The starting design was a helical minibinder of 80 residues, modelled against a DUF3310 domain-containing protein.

Target: MADQVKKPSHYFRYKIEPVTFIMQNDIPYAEGNAIKYLCRWRFKHSTKEKQLEDLNKAKQYIDLLIEKETQTEIKLKLGK

Starting design: MTQKEIERLAVRFVVLGNVLDDLDEFLSEEEIAKLEKEREEIANEANITETPGMRIGALDILTKEPNSGFAEIYNKILSR

A model of the two together, with the target as the first chain:
């Protein structure tokens, strides 16, 4: 009966999967990853620390876009 | 090895890491091991370390090209 082989749990929580939206609209890599992490942060990991890490990953991609648009030197702020 | 070849390998290294972090539920254990081995081979071949300069360079390239490398790998995995 239901061996859940056909339904990975954290990817089928949305009526439109984030990756489907990202790919079908040709959303660029940095924007797409920010969207991905914002959509999954509550579901992929069971610990608060890992969940907050996903939120920080979304922030890092947004910061990258801002730095690129302002022509400032790109900085990765890991663990600050 | 030319600078272009090193940059292409660095981009692929970053993208494969993202695939492993994001699409692990879509991959078999054998496929995960294959991607991890490819990442290790890239690191050895291009003498890559996870330095800020290498990651910033790869991300800079990725932010300038929509779906570069990202879509190719994601489409291959998600279309099956």
């Amino acid at each position: 009966m239901a061996d859940q082989v056909k339904k990975p749990s954290h990817y089928f929580r949305y009526k439109i999967e984030p990756v489907t939206f990202i790919m079908q609209n040709d959303i660029p890599y940095a924007e797409g990853n920010a969207i991905k992490y914002l959509c999954r942060w509550r579901f992929k990991h069971s610990t608060k620390e890992k969940q907050l890490e996903d939120l920080n990953k979304a922030k890092q991609y947004i910061d990258l876009l801002i730095e690129k648009e302002t022509q400032t030197e790109i900085k990765l702020k890991l663990g600050k | 090895m030319t600078q272009k070849e090193i940059e292409r390998l660095a981009v692929r290294f970053v993208v494969l890491g993202n695939v492993l972090d994001d699409l692990d539920e879509f991959l078999s254990e054998e496929e995960i091991a294959k991607l991890e081995k490819e990442r290790e081979e890239i690191a050895n071949e291009a003498n890559i370390t996870e330095t800020p300069g290498m990651r910033i360079g790869a991300l800079d390239i990725l932010t300038k090209e929509p779906n570069s490398g990202f879509a190719e790998i994601y489409n291959k995995i998600l279309s099956r």

The binder's first helix set acidic side chains against target K36, R40 and K44. Its third helix lay along target Y29, L64 and K68, and its fourth covered target V19 and M23. Every structure and every gain, loss or lack of change described here was estimated by computation, not measured.

The first mutant combined D22N, I56T, L59K and L78E. D22 had formed salt bridges with target K36 and R40, while the other three packed against target I74, Y29, L64 and V19. It was predicted to be harmful. No reliable pose emerged, perhaps because a charge pair and several nonpolar contacts were disturbed together.

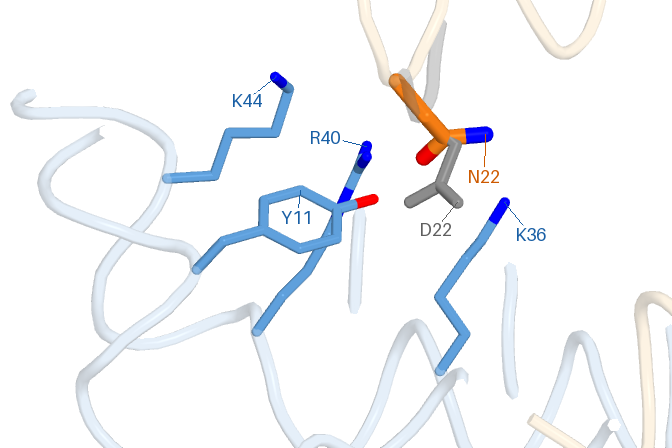
D22N near target Y11, K36, R40 and K44, with the old side chain gray, the new one orange and target residues blue. In every panel, a dashed line is a polar contact in that particular model; the discussion ignores those that don't recur across predictions.

Next came F26I, G57V, A58V and T63N. F26 had touched target Y11 and T63 target L64; the others lacked steady contacts. The set was predicted to be helpful and became the baseline. In a shifted pose, I26 lay against target K6, K7 and P8, and N63 hydrogen-bonded to the backbone of target Y29, a plausible new anchor.

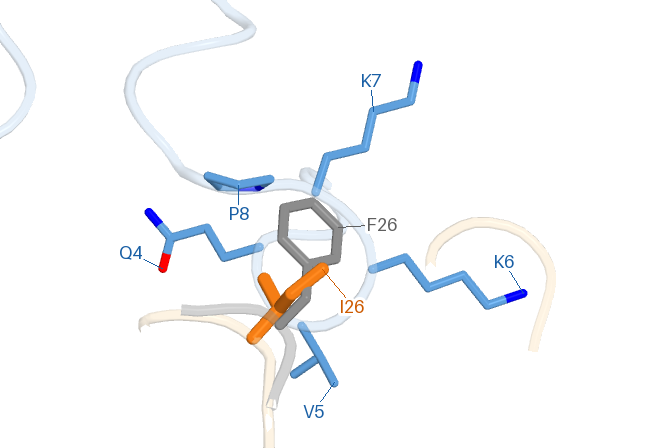
F26I beside target residues Q4 to P8.

N18Q, D21G, D22G and L78I followed. N18 had hydrogen-bonded to target Y29, N33 and Y61, both aspartates had paired with target R40, and L78 had touched target K7 and Y11. The mutant was predicted to be very harmful and could not be placed confidently. Glycines remove the charges and tend to loosen a helix, which may explain it.

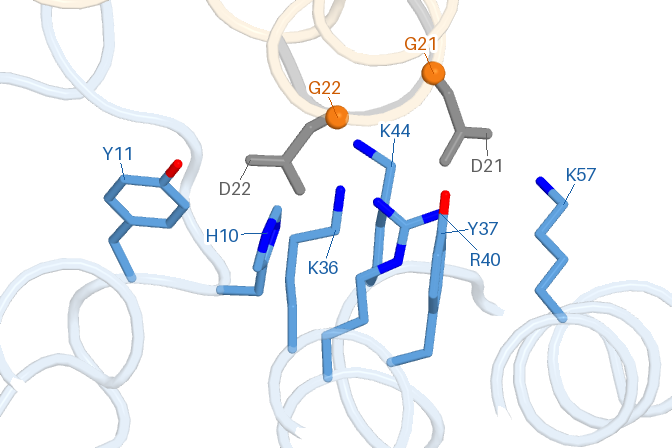
D21G and D22G near target K36, Y37, R40 and K57.

D22N was then paired with L23A. Besides its salt bridge, D22 had hydrogen-bonded to target H10 and Y11; L23 had touched target P8. The pair was predicted to be harmful, with no dependable pose. Asparagine keeps aspartate's shape but lacks its charge, a likely cost beside target R40.

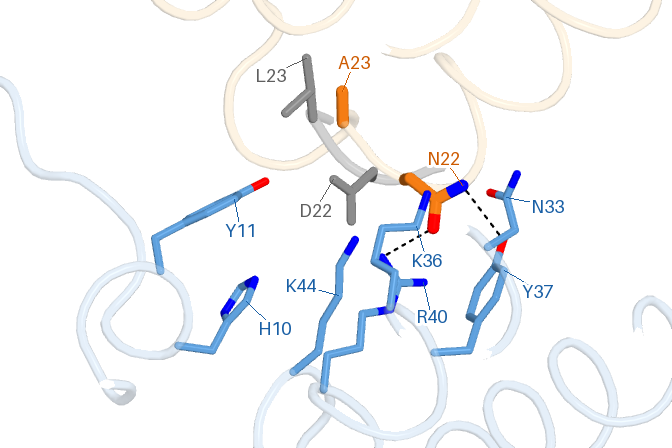
D22N and L23A near target H10, Y11, K36 and R40.

Another mutant carried D22E, L23K, L59R and P66K. D22 and L23 sat as before, L59 had packed against target Y29, A30 and L64, and P66 had no steady partner. This was predicted to be strongly harmful, and the pose was uncertain. Glutamate's extra length may have fitted poorly, and the added positive charges faced a lysine-rich target.

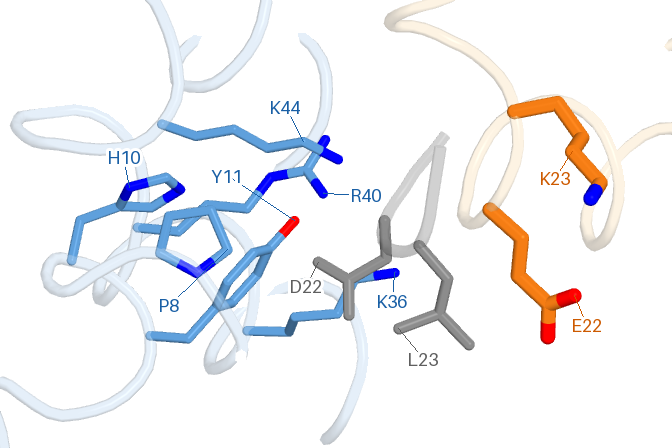
D22E and L23K near target P8, Y11, K36 and R40.

N18D and I61G changed the asparagine bonded to target Y29, N33 and Y61 and a loop residue without steady contacts. Predicted to be very helpful, both joined the baseline. D18 bonded to and packed against target Y29, while binder R55 gained a hydrogen bond to target Y61. An added acid may suit the nearby basic patch, or glycine may have eased the loop.

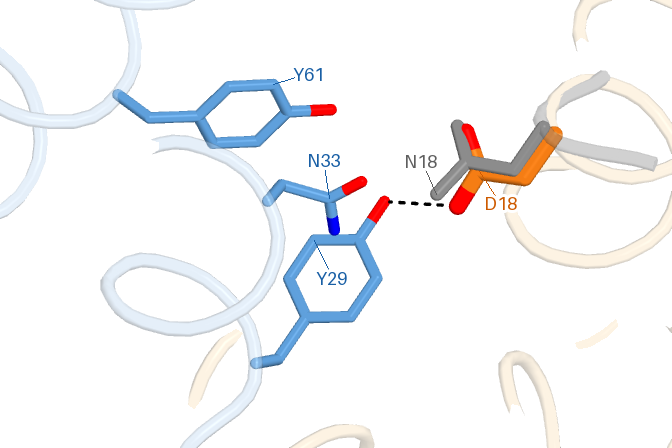
N18D with target Y29, N33 and Y61.

G53A came with F70Y. G53 had no steady contact, whereas F70 nestled among target V19, I22, M23, G32 and N33. The pair was predicted to be very harmful. The binder shifted, A53 reached target I74, and Y70 packed only against target Y29. Its hydroxyl probably did not fit the largely nonpolar pocket.

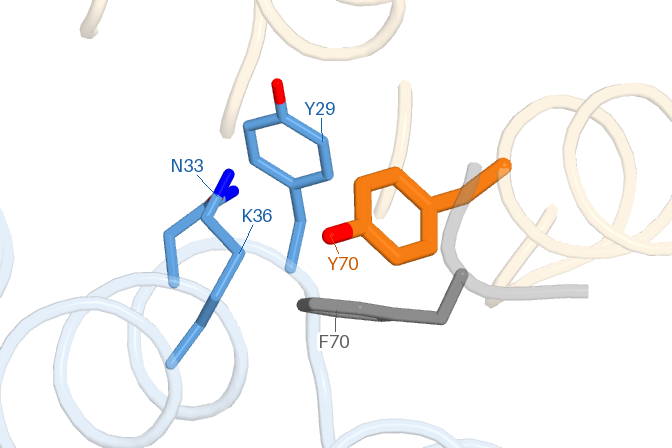
F70Y near target Y29, N33 and K36.

The same pocket substitution, F70Y, was tried with T51E, where threonine had no lasting partner. This too was predicted to be severely harmful. E51 found no steady contact and Y70 again moved onto target Y29, casting suspicion on the shared tyrosine.

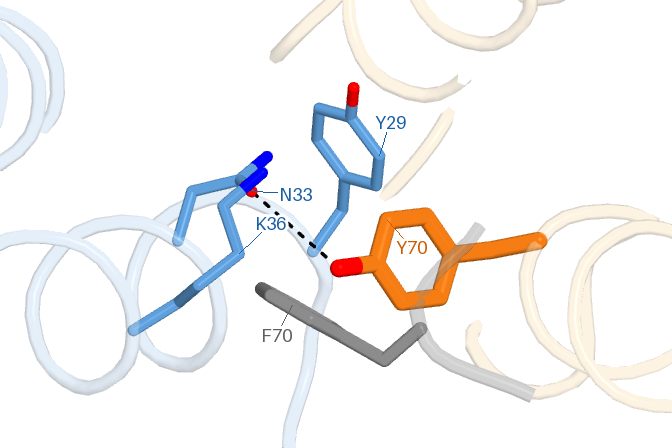
F70Y with target Y29, N33 and K36.

V57G, G69A and Y74K came next. V57 had touched target L78, G69 nothing steadily, and Y74 target F12, V19 and M23. The combination was predicted to be highly harmful. The pose moved, G57 lost contact, and K74 hydrogen-bonded to target Y11, probably a poor exchange for aromatic packing.

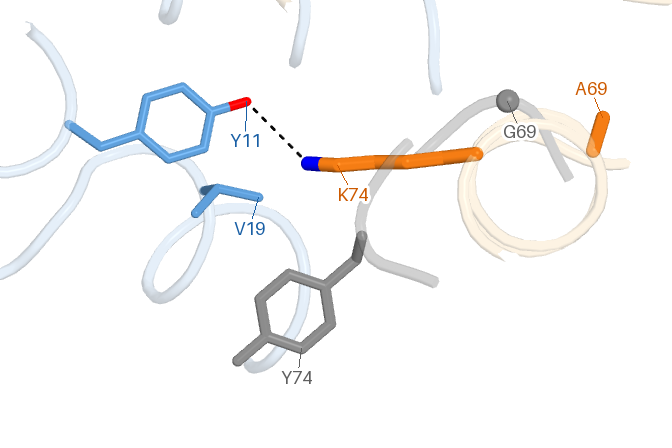
Y74K and G69A with target Y11 and V19.

E25D and I56S shortened two side chains: E25 had hydrogen-bonded to target S9, and I56 had packed against target L64, E67 and I74. They were predicted to be very harmful. With the binder displaced, D25 touched target P8 and S56 merely grazed target L64, suggesting that reach and bulk mattered.

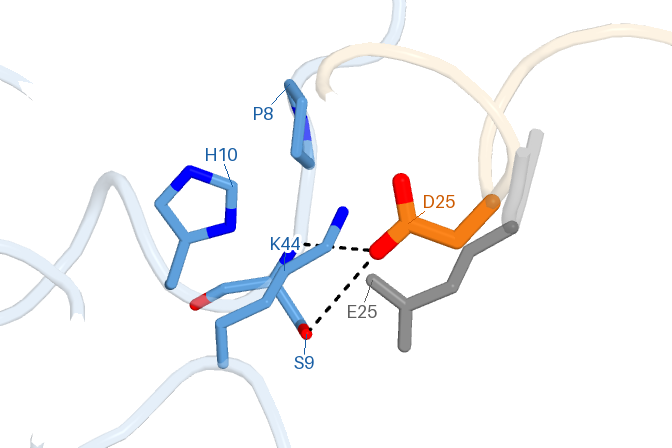
E25D near target P8, S9, H10 and K44.

D22Q, D60E and F70M altered the aspartates paired with target R40 and K68, plus the pocket phenylalanine. The mutant was predicted to be strongly harmful and had no trustworthy pose. Lost charge at 22 or the lost ring at 70 could have been responsible.

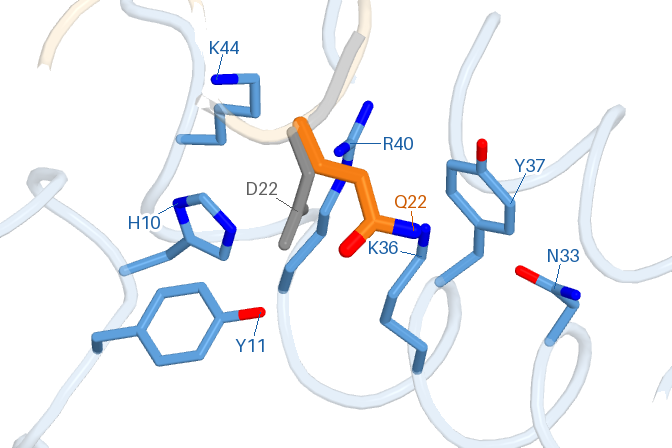
D22Q near target H10, Y11, K36 and R40.

E25R, I56V, L59F and F70Y replaced residues that had touched, respectively, target S9, L64, K68 and the V19 pocket. Together they were predicted to be very harmful. In the altered pose R25 bonded to the backbone of target F12, V56 and F59 made little or no contact, and Y70 retained only target M23. Thinner packing seemed a likely cause.

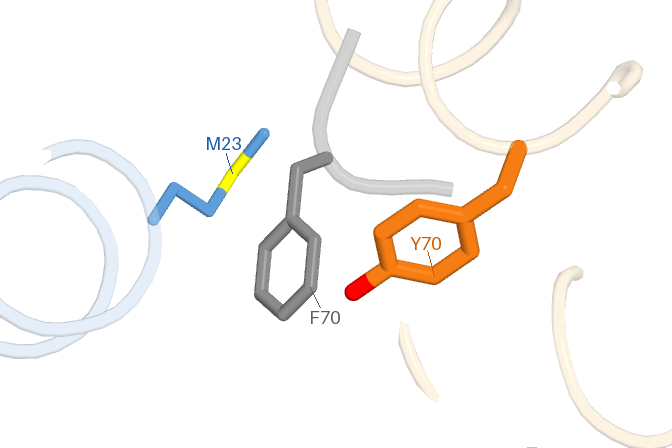
F70Y beside target M23.

R55Y, I56K and F70G followed. R55 had bonded to target Y61, I56 had lain against target L64, and F70 had filled its pocket. These were predicted to be severely harmful. The binder moved and Y55 packed against target L64, but K56 and G70 hardly reached the target, presumably leaving nonpolar surface uncovered.

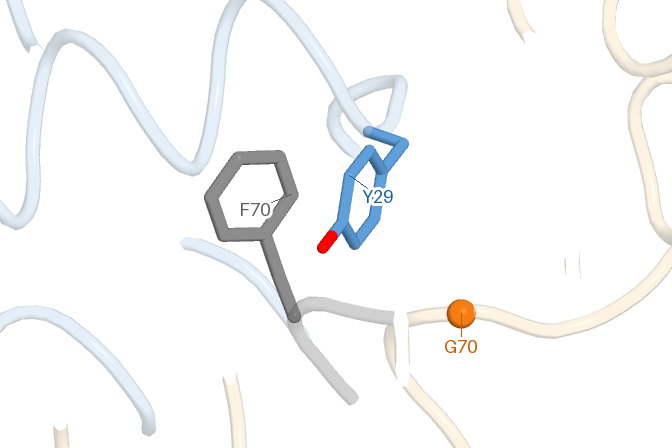
F70G near target Y29.

D22Q returned with L23Y and N63D. D22 had paired with target R40, L23 had brushed target P8, and N63 had bonded to the backbone of target Y29. The mutant was predicted to be very harmful. As with the earlier replacements of D22, no confident placement resulted, pointing toward that position.

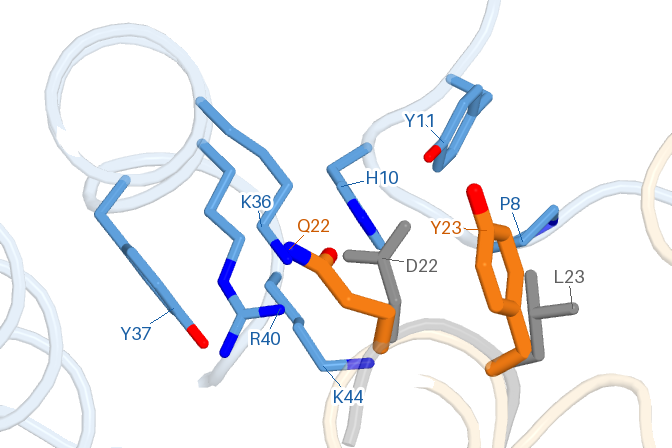
D22Q and L23Y near target P8, Y11, K36 and R40.

E25H and N67F replaced the partner of target S9 and an asparagine bonded to target D26 and the M23 backbone. The pair was predicted to be highly harmful. The pose changed, H25 only skimmed target K44, and F67 packed against target I22, Y29, G32 and N33. That packing apparently could not repay the lost hydrogen bonds.

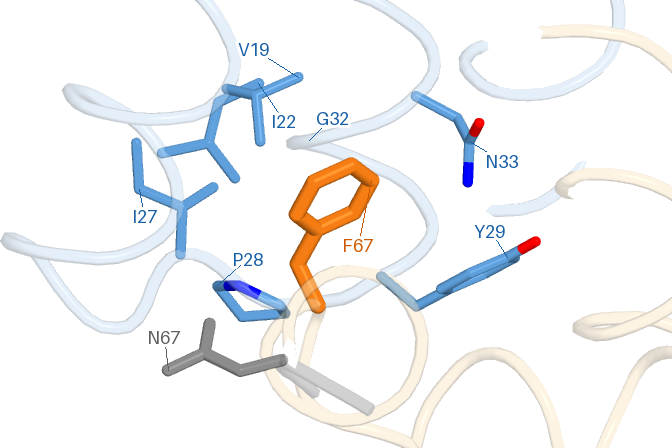
N67F among target I22, Y29, G32 and N33.

In the next mutant, D21T, D60Y and I77E, D21 had paired with target R40 and K57, D60 with target K68, and I77 had touched target P8, Y11 and F12. It was predicted to be very harmful and gave no reliable pose, plausibly because salt bridges and nonpolar packing were sacrificed at once.

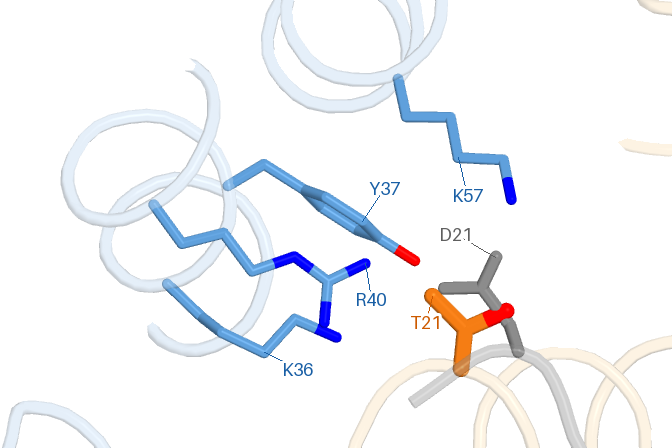
D21T near target K36, Y37, R40 and K57.

I26Y, T51E and G53A changed a residue resting on target K7 and P8 and two without steady contacts. Predicted to be helpful, this mutant became the baseline. Y26 and E51 only brushed target F12 and Q60, and A53 had no steady partner, so their contacts explained little. The pose shifted, however, and binder D21 gained a salt bridge to target K36. Accepting T51E and G53A here further implicated F70Y in the earlier losses.

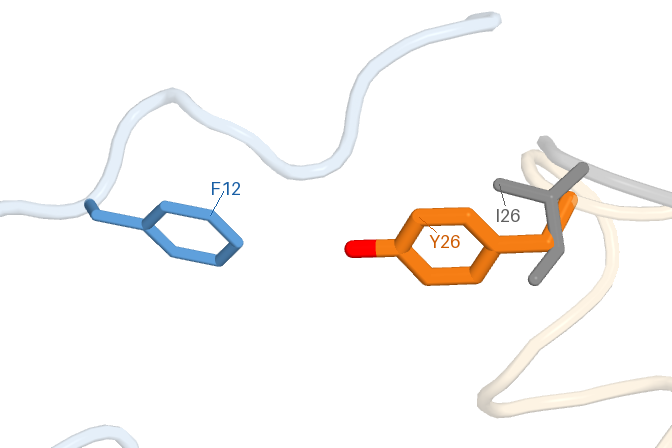
I26Y beside target F12.

V57A and K64P were then tried. V57 had packed against target Y29, while K64 had paired with target D26 and touched target P28. The substitutions were predicted to be very harmful. The binder moved and neither new residue kept steady contact; proline may also have disturbed the fourth helix.

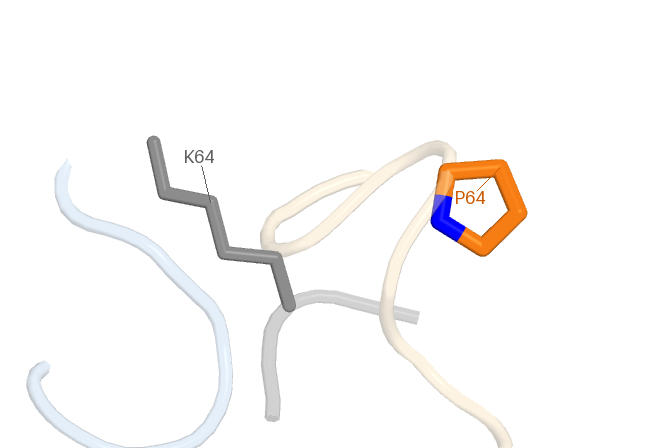
K64P, with no target residue close enough to be drawn.

The best design therefore carried N18D, F26Y, T51E, G53A, G57V, A58V, I61G and T63N. It was predicted to be far better than the start, with a confidently modelled interface.

Final design: MTQKEIERLAVRFVVLGDVLDDLDEYLSEEEIAKLEKEREEIANEANITEEPAMRIVVLDGLNKEPNSGFAEIYNKILSR

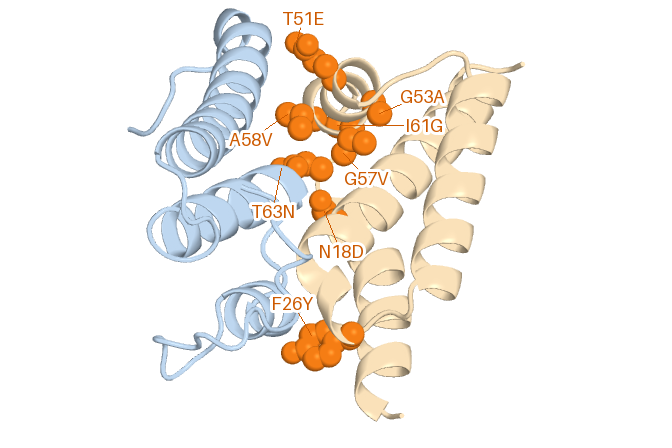
The final complex, with the target pale blue, the binder pale orange and substituted side chains as orange spheres.

The predictions favored an acidic first helix, with binder D21 and D22 facing target K36 and R40, D18 bonding to target N33, and glutamate at 25 reaching target S9. They favored aromatic F70 and Y74 over target V19 and M23, and nonpolar binder V14, M54, V57 and V58 around target Y29 and L64. Binder N63, K64 and N67 supplied polar contacts along target D26 to E31.

They disfavored replacing D22, even with close relatives, giving position 70 a hydroxyl or removing its ring, and putting charged or tiny side chains where nonpolar ones packed. Because substitutions always came in groups, these preferences remained inferences, firmest for D22 and F70, where the pattern recurred.